User: The target is a bacterial (2Fe-2S)-binding protein: MFKVKFSNTGDTAEVEEGSEMIDATRDKGWPIAYGCEDGMCGTCIVKVNEGMENLPEMSEQESQTLEVMGMNDGQHRLACQCKVNGDVTIEGM

The starting design is an antibody Fv: VH: EVQLQESGPGLVKPSQSLSLTCTVTGYSSSPLYSWNWLRQLPGNKLEWMGYISFIGIINYNPSLKRRISITRDTSKNQFFLQLNSVTTEDTATYYCARKELIDGKLTGYWGQGTSVTVSS VL: DIQMTQTTSSLSASLGDRVTISCRASQDIGNQVNWYQQKPDGTVKLLIYYASKLASGVPSRFSGSGSGTDYSLTISNLDQDDIATYFCQQVYGLPYTFGGGTKLEIK

Folding the sequences together gives this model.
């Protein structure tokens, strides 16, 4: 089991390896907006405070969306594109 | 199709401020975009100066910190560069650029560039 | 800052040739590399994004490849219109930085 920490409130979700971050955050009711869920709209942006290495390599679609949002800076991900492969701490926008 | 045009003075004196306007014409339905300022210094040196995104996120190149300001007027489809306390090392061709996603593909539009000389 | 190095500053080739322009990053940048063409008149066009994806309206004789720290732009079947300077740019981390450019001349 891995821990997803929501630094805004300090709340945590425990998930199995490879769990979708979108599922964990929605199940906990955390205020992260989800739109297209395909990485195209950018509404699910989070800052990754810890554990970026425990998220998959950024895909083409996520990379481009973050680039045009001005958030492709090594600190942000789209939660809908992330699988949890270790402990991670995220911050909602 | 989107078009960008830089405008502003071509000659600025040292210690003054450089102010440029980028005017965006044409139409794009893309909800995801950013507006960038770049410059080309002598020797083909391209430098990203900063951007403002469609949600208002602003980031600047640290090499220009405290001297640079990027702002926008979305009602007029314009965005602006101000660079304070210029020296002759700020002599460059200045470009504005817009990056956007259309159907999952990145599209980039650059203005034609405007030459700015900083001299007495 | 992430440094982008284009060790070849100029390159001369013949019409119809195939050329490869290299770019090296100072760290792994996860394929987050753009390639730009700057014509002699100063106009700039995006050619390639995410290391290998063709931008809209760009001919397929342009291609990009690489991973990790090493990236390249390949231009096949060189045309007179390809006289330009080519720049790589990393967009992995701020500040976004460019390579020094490779000027292509056609003989």
């Amino acid at each position: 089991m891995f821990k997803v920490k929501f630094s805004n409130t300090g709340d945590t979700a425990e998930v199995e390896e490879g769990s979708e971050m979108i599922d964990a955050t929605r199940d906990k009711g955390w205020p992260i907006a989800y739109g297209c869920e395909d990485g195209m709209c950018g509404t699910c942006i989070v800052k990754v405070n810890e554990g970026m290495e425990n998220l998959p390599e950024m895909s083409e679609q996520e990379s481009q969306t973050l680039e045009v949002m001005g958030m492709n800076d090594g600190q942000h991900r789209l939660a809908c594109q992330c699988k949890v492969n270790g402990d991670v701490t995220i911050e909602g926008m | 199709e989107v078009q960008l045009q830089e405008s502003g003075p071509g000659l600025v004196k040292p210690s003054q401020s450089l102010s440029l306007t980028c005017t965006v014409t044409g139409y794009s339905s893309s909800p995801l975009y950013s507006w960038n300022w770049l410059r080309q210094l002598p020797g083909n040196k391209l430098e990203w100066m900063g951007y403002i995104s469609f949600i208002g996120i602003i980031n600047y190149n640290p090499s220009l910190k405290r001297r640079i300001s990027i702002t926008r007027d979305t009602s007029k489809n314009q965005f602006f560069l101000q660079l304070n306390s210029v020296t002759t090392e700020d002599t460059a061709t200045y470009y504005c650029a817009r990056k956007e996603l259309i159907d999952g593909k990145l599209t980039g539009y650059w203005g034609q560039g405007t030459s700015v000389t900083v001299s007495s | 800052d992430i440094q982008m190095t284009q060790t070849t500053s100029s390159l001369s080739a013949s019409l119809g040739d195939r050329v490869t322009i290299s770019c090296r990053a100072s760290q792994d940048i996860g394929n987050q590399v753009n390639w730009y063409q700057q014509k002699p008149d100063g106009t700039v066009k995006l050619l390639i994004y995410y290391a290998s994806k063709l931008a809209s309206g760009v001919p397929s004789r342009f291609s990009g490849s690489g991973s990790g720290t090493d990236y390249s732009l390949t231009i096949s079947n060189l045309d007179q219109d390809d006289i330009a300077t080519y720049f790589c740019q990393q967009v992995y981390g701020l500040p976004y930085t460019f390579g020094g450019g490779t000027k292509l001349e056609i003989k």

How does it sit?

Expert: With each chain numbered sequentially, heavy-chain CDR-H3 and light-chain CDR-L2 meet the target's helical stretch from E60 to M69. Heavy-chain CDR-H2 covers target M69 to M71, and light-chain CDR-L3 reaches target E67 and the loop residues N72 and D73. All structures and binding changes here are computed by a structure prediction model, not measured.

User: The first trial is heavy-chain Y51T. The tyrosine lies against target G70 and hydrogen-bonds to its backbone. What happens?

Expert: Computed binding goes up, and this becomes the working design. T51 makes no lasting target contact, so the contacts don't explain the gain. Perhaps a smaller residue lets CDR-H2 settle more comfortably.

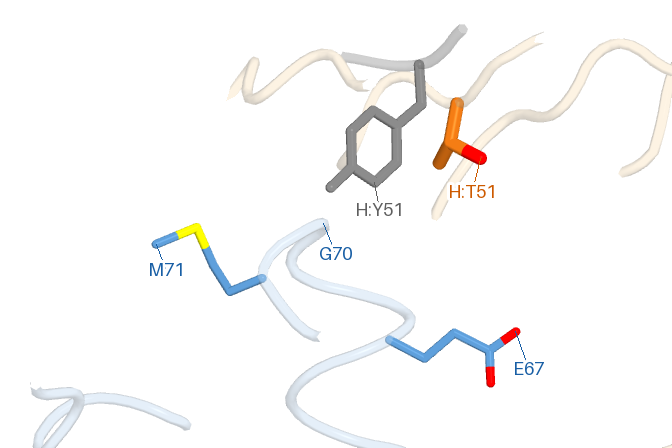
Heavy-chain Y51T near target E67, G70 and M71, with the old side chain gray, the new one orange and target residues blue. In every panel, a dashed line is a polar contact in that particular model; only those that persist from model to model count as bonds in the text.

User: Next is heavy-chain Y33H + L101F with light-chain G30S. Y33 grazes target V68, L101 rests on target Q64, T65 and V68, and G30 brushes target E57.

Expert: Predicted binding is improved, and all three are carried forward. F101 covers target Q64 and V68, H33 still grazes V68, and S30 has no stable contact. Heavy-chain L32 gains target T65 and V68, and heavy-chain T51 reaches G70, though heavy-chain S53 loses its hydrogen bond to M69. Better packing over the helix may help, but no single edit can be credited.

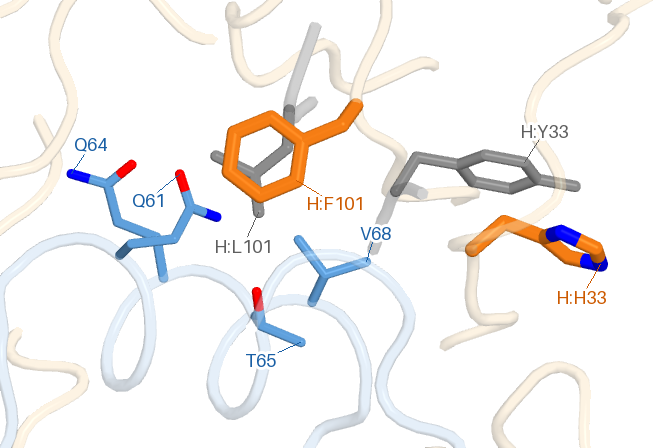
Heavy-chain L101F and Y33H with target Q61, Q64, T65 and V68.

User: What about heavy-chain S34A? The serine now hydrogen-bonds to the backbone of target V68.

Expert: The predicted effect is negative. A34 has a backbone-to-backbone bond with V68 but no hydroxyl to offer, and heavy-chain K99 loses touch with V68. The small polar side chain probably helps seat the helix end.

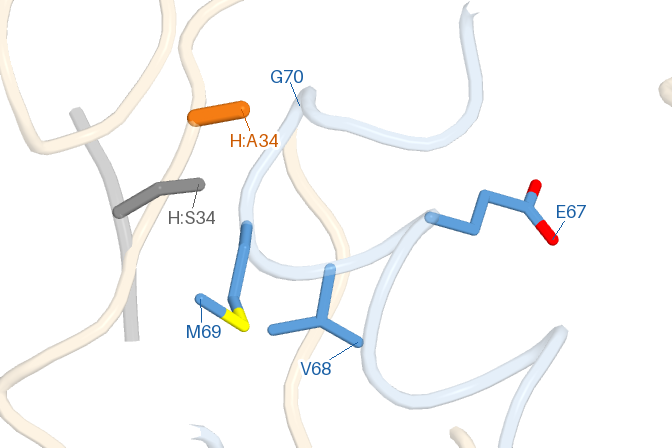
Heavy-chain S34A beside target E67, V68, M69 and G70.

User: And light-chain Y50F, where the tyrosine leans on target E60?

Expert: Predicted binding is essentially unchanged, so the working design keeps tyrosine. F50 touches target E60 and Q64, suggesting that the hydroxyl is dispensable when the ring stays.

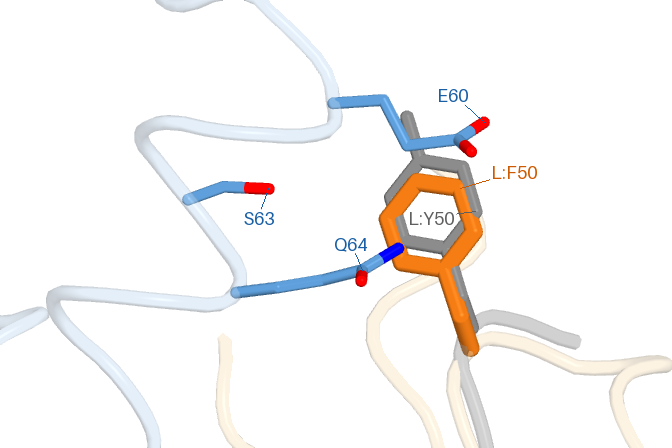
Light-chain Y50F with target E60, S63 and Q64.

User: What does heavy-chain S34Y do, replacing the serine bonded to target V68's backbone?

Expert: Computed binding goes down sharply. Y34 hydrogen-bonds to target E67 and presses against E67 and V68. Despite other new contacts, heavy-chain L32 loses target T65 and V68, and heavy-chain T51 loses G70. The ring likely shifts the fit. Together with the alanine result, this suggests the site prefers something both small and polar.

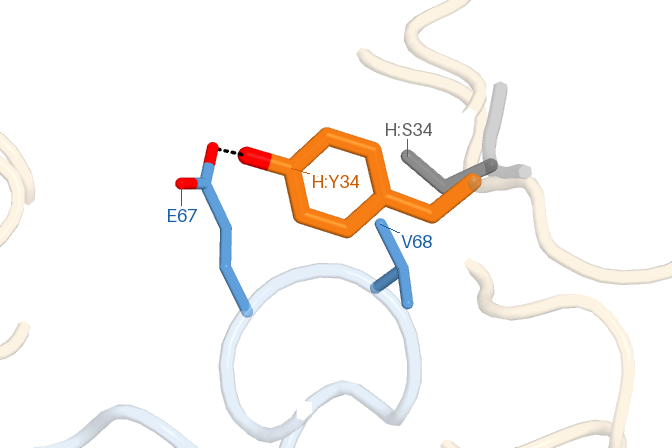
Heavy-chain S34Y with target E67 and V68, the old binder laid onto the new pose.

User: Heavy-chain L32 nestles against target T65 and V68. How does L32K fare?

Expert: It is predicted to impair binding severely. The complex has no dependable placement, so new contacts can't be read. A charge is plausibly costly on this largely nonpolar patch.

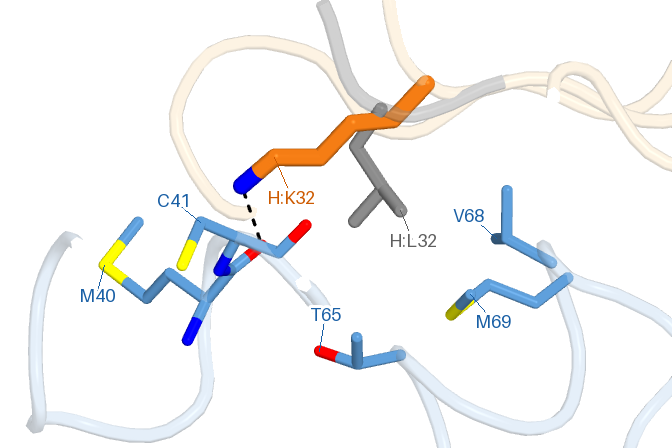
Heavy-chain L32K near target M40, C41, T65, V68 and M69.

User: Now heavy-chain K99V + F101M with light-chain V91Y. K99 forms a salt bridge with target E67 and touches V68. F101 covers target Q64 and V68, while V91 contacts target E67 and bonds to N72 through its backbone.

Expert: Predicted binding is greatly reduced. V99 keeps target V68 but cannot pair with E67, M101 touches only Q64, and heavy-chain L106 loses V68. Y91 retains the old contacts and adds target S63. Leaving the glutamate without its countercharge is a likely cost, though the edits aren't separated.

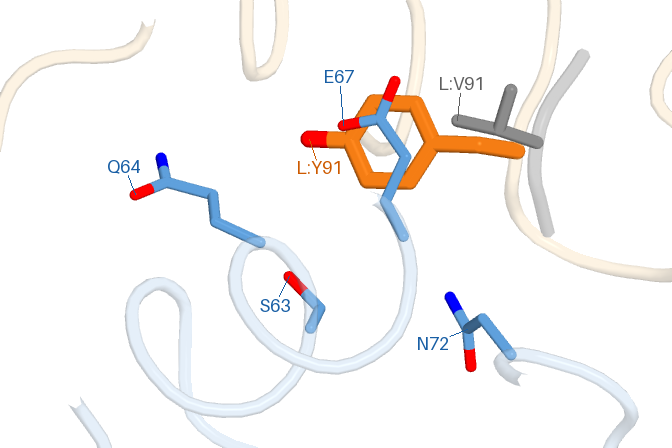
Light-chain V91Y with target S63, Q64, E67 and N72.

User: What follows from heavy-chain I55R? The isoleucine sits against target M69.

Expert: Computed binding stays about level, and the edit isn't kept. R55 trades that nonpolar contact for a hydrogen bond to the backbone of target T43, apparently an even exchange.

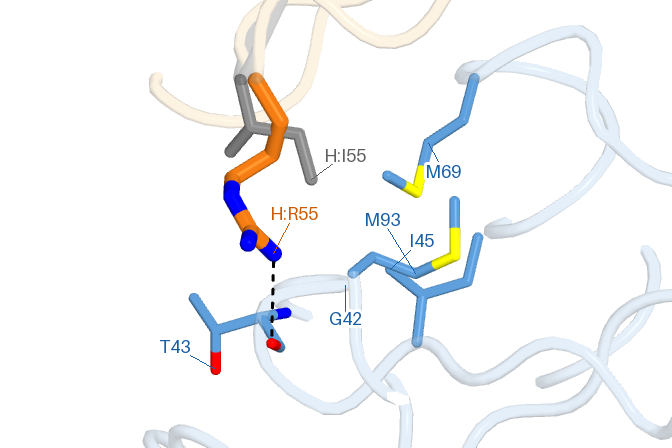
Heavy-chain I55R among target G42, T43, I45, M69 and M93.

User: Take heavy-chain F54I + N59D with light-chain Y92I. F54 rests on target M69. N59 touches target M71 and hydrogen-bonds to D73 and the G70 backbone, and Y92 skims target N72.

Expert: The predicted effect is neutral, leaving the working design as it is. I54 keeps target M69 and adds a backbone bond to it, while I92 still skims N72. D59 loses the asparagine's bonds and puts a negative charge near target D73. Heavy-chain L32 moves from target T65 and V68 to C41. Gains and losses may cancel.

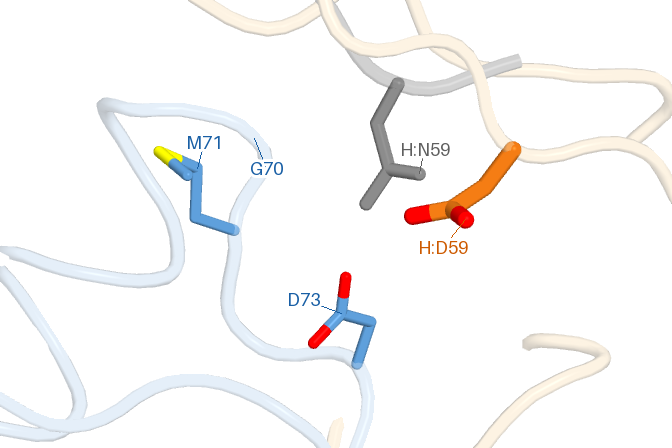
Heavy-chain N59D beside target G70, M71 and D73.

User: How about light-chain Y49L + G93I + L94W? Framework residue Y49 lies on target Q64, G93 is in faint contact with target N72, and L94 meets target D73.

Expert: Computed binding goes down steeply, and the arrangement of the complex becomes uncertain. Added bulk in CDR-L3 could crowd the target loop, or losing the Y49 ring could loosen the hold on the helix. This trial can't distinguish them.

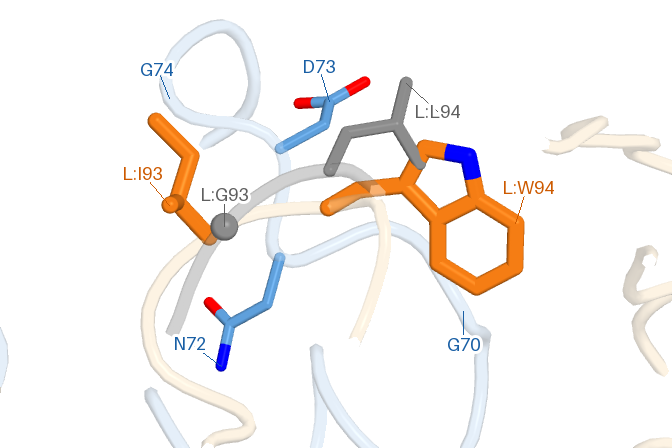
Light-chain L94W and G93I near target G70, N72, D73 and G74.

User: Light-chain Q32 hydrogen-bonds to target N72. What does Q32K give?

Expert: The predicted effect is strongly negative, with no reliable docking to inspect. Glutamine can both donate and accept hydrogen bonds, whereas lysine only donates, which may suit this spot poorly.

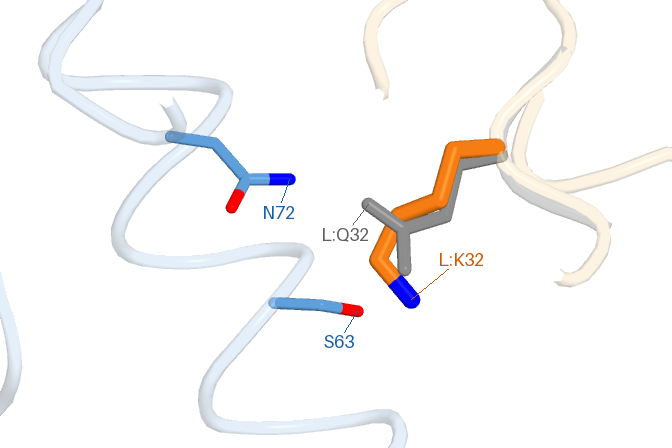
Light-chain Q32K with target S63 and N72, the variant laid onto the earlier design's pose.

User: Consider heavy-chain S53I + F54W with light-chain Y50L. S53 and F54 both contact target M69, and Y50 contacts target E60.

Expert: The combination is predicted to impair binding badly, and its position on the target is unresolved. Two larger residues may overfill the space around target M69, but the light-chain ring is lost too, so the cause remains open.

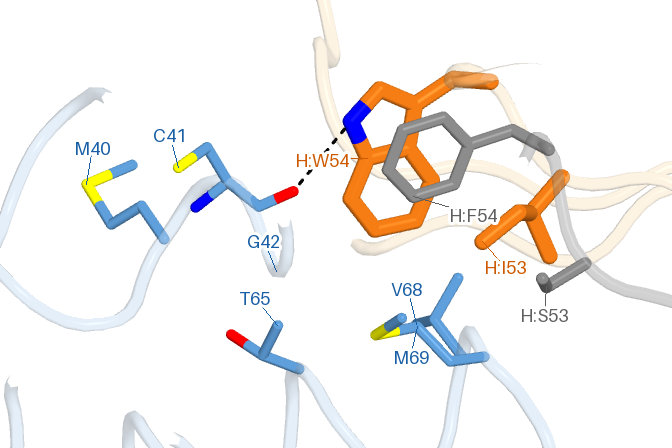
Heavy-chain F54W and S53I near target M40, C41, G42, T65, V68 and M69.

User: What about light-chain V91S? The valine touches target E67, and its backbone bonds to target N72.

Expert: Predicted binding is reduced. S91 keeps both contacts and adds a hydrogen bond to E67, yet heavy-chain N59 loses target M71 and heavy-chain K99 loses target V68. Valine's compact, branched shape may support the surrounding fit better than an extra polar bond does.

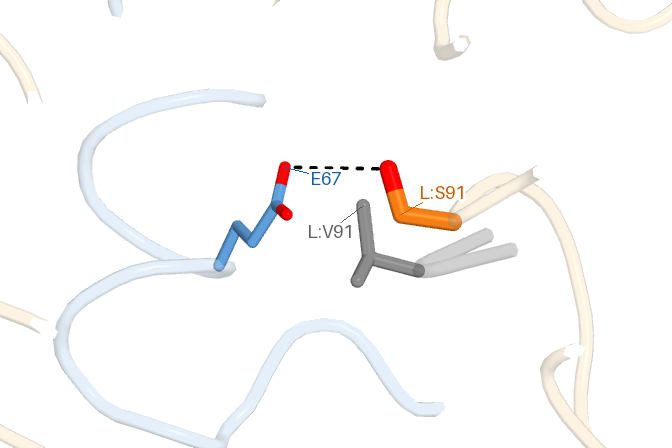
Light-chain V91S beside target E67.

User: Heavy-chain I57 lies against target M71 and M93. How does I57M turn out?

Expert: It is predicted to improve binding and joins the working design. M57 keeps both target methionines and also reaches I45 on a target strand. Its longer, flexible side chain probably fills this hydrophobic patch more completely.

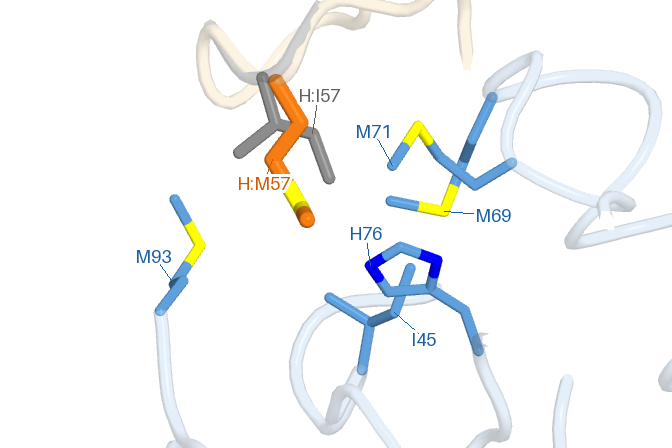
Heavy-chain I57M among target I45, M69, M71, H76 and M93.

User: And light-chain Q32K on this working design, where the glutamine bonds to target N72?

Expert: Computed binding goes down by a wide margin. K32 only brushes target M58, S63 and N72, and the hydrogen bond is gone. That supports the inference that the neutral amide suits this site.

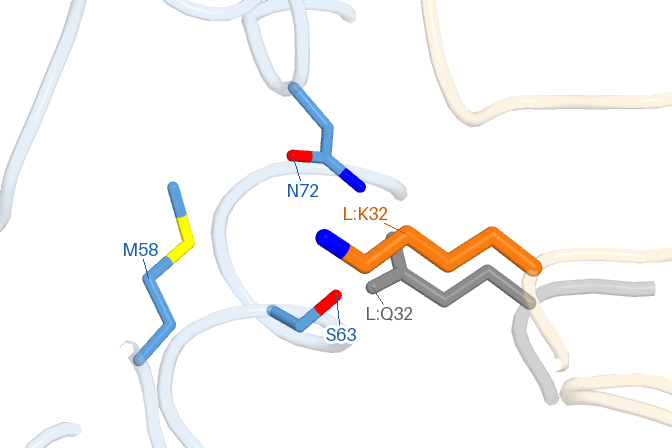
Light-chain Q32K with target M58, S63 and N72.

User: Which design comes out best overall?

Expert: The one carrying heavy-chain Y33H + Y51T + I57M + L101F and light-chain G30S. Its predicted binding is greatly improved over the start, though the modelled interface is only moderately certain.

Its sequence is: VH: EVQLQESGPGLVKPSQSLSLTCTVTGYSSSPLHSWNWLRQLPGNKLEWMGTISFIGMINYNPSLKRRISITRDTSKNQFFLQLNSVTTEDTATYYCARKEFIDGKLTGYWGQGTSVTVSS VL: DIQMTQTTSSLSASLGDRVTISCRASQDISNQVNWYQQKPDGTVKLLIYYASKLASGVPSRFSGSGSGTDYSLTISNLDQDDIATYFCQQVYGLPYTFGGGTKLEIK

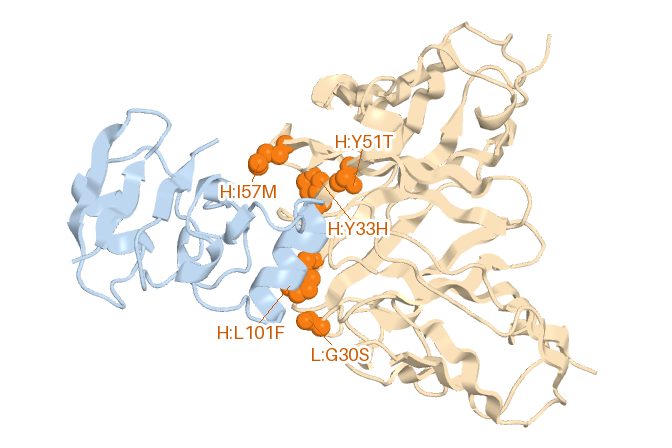
The whole final complex, with the target pale blue, the binder pale orange and side chains that differ from the start as orange spheres.

User: What does this target want from a binder?

Expert: The predictions favor nonpolar cover over target V68, M69, M71, I45 and M93. Heavy-chain L32, F54 and F101 supply it along the helix, and a long, flexible heavy-chain M57 extends it to the strand. Heavy-chain position 51 does better with threonine than tyrosine.

They also favor well-placed polar partners: a small heavy-chain S34 for target V68's backbone, a neutral light-chain Q32 for target N72, and probably a positive heavy-chain K99 for target E67, with a compact, nonpolar light-chain V91 alongside. There is some latitude at heavy-chain 55, which accepts arginine, and light-chain 50, which accepts phenylalanine.

They disfavor lysine at position 32 of either chain, alanine or tyrosine at heavy-chain 34, and serine at light-chain 91. Extra bulk at heavy-chain 53 and 54 or in light-chain CDR-L3 is suspect, though seen only in combined edits. A new hydrogen bond is not expected to pay if it disturbs the neighboring packing.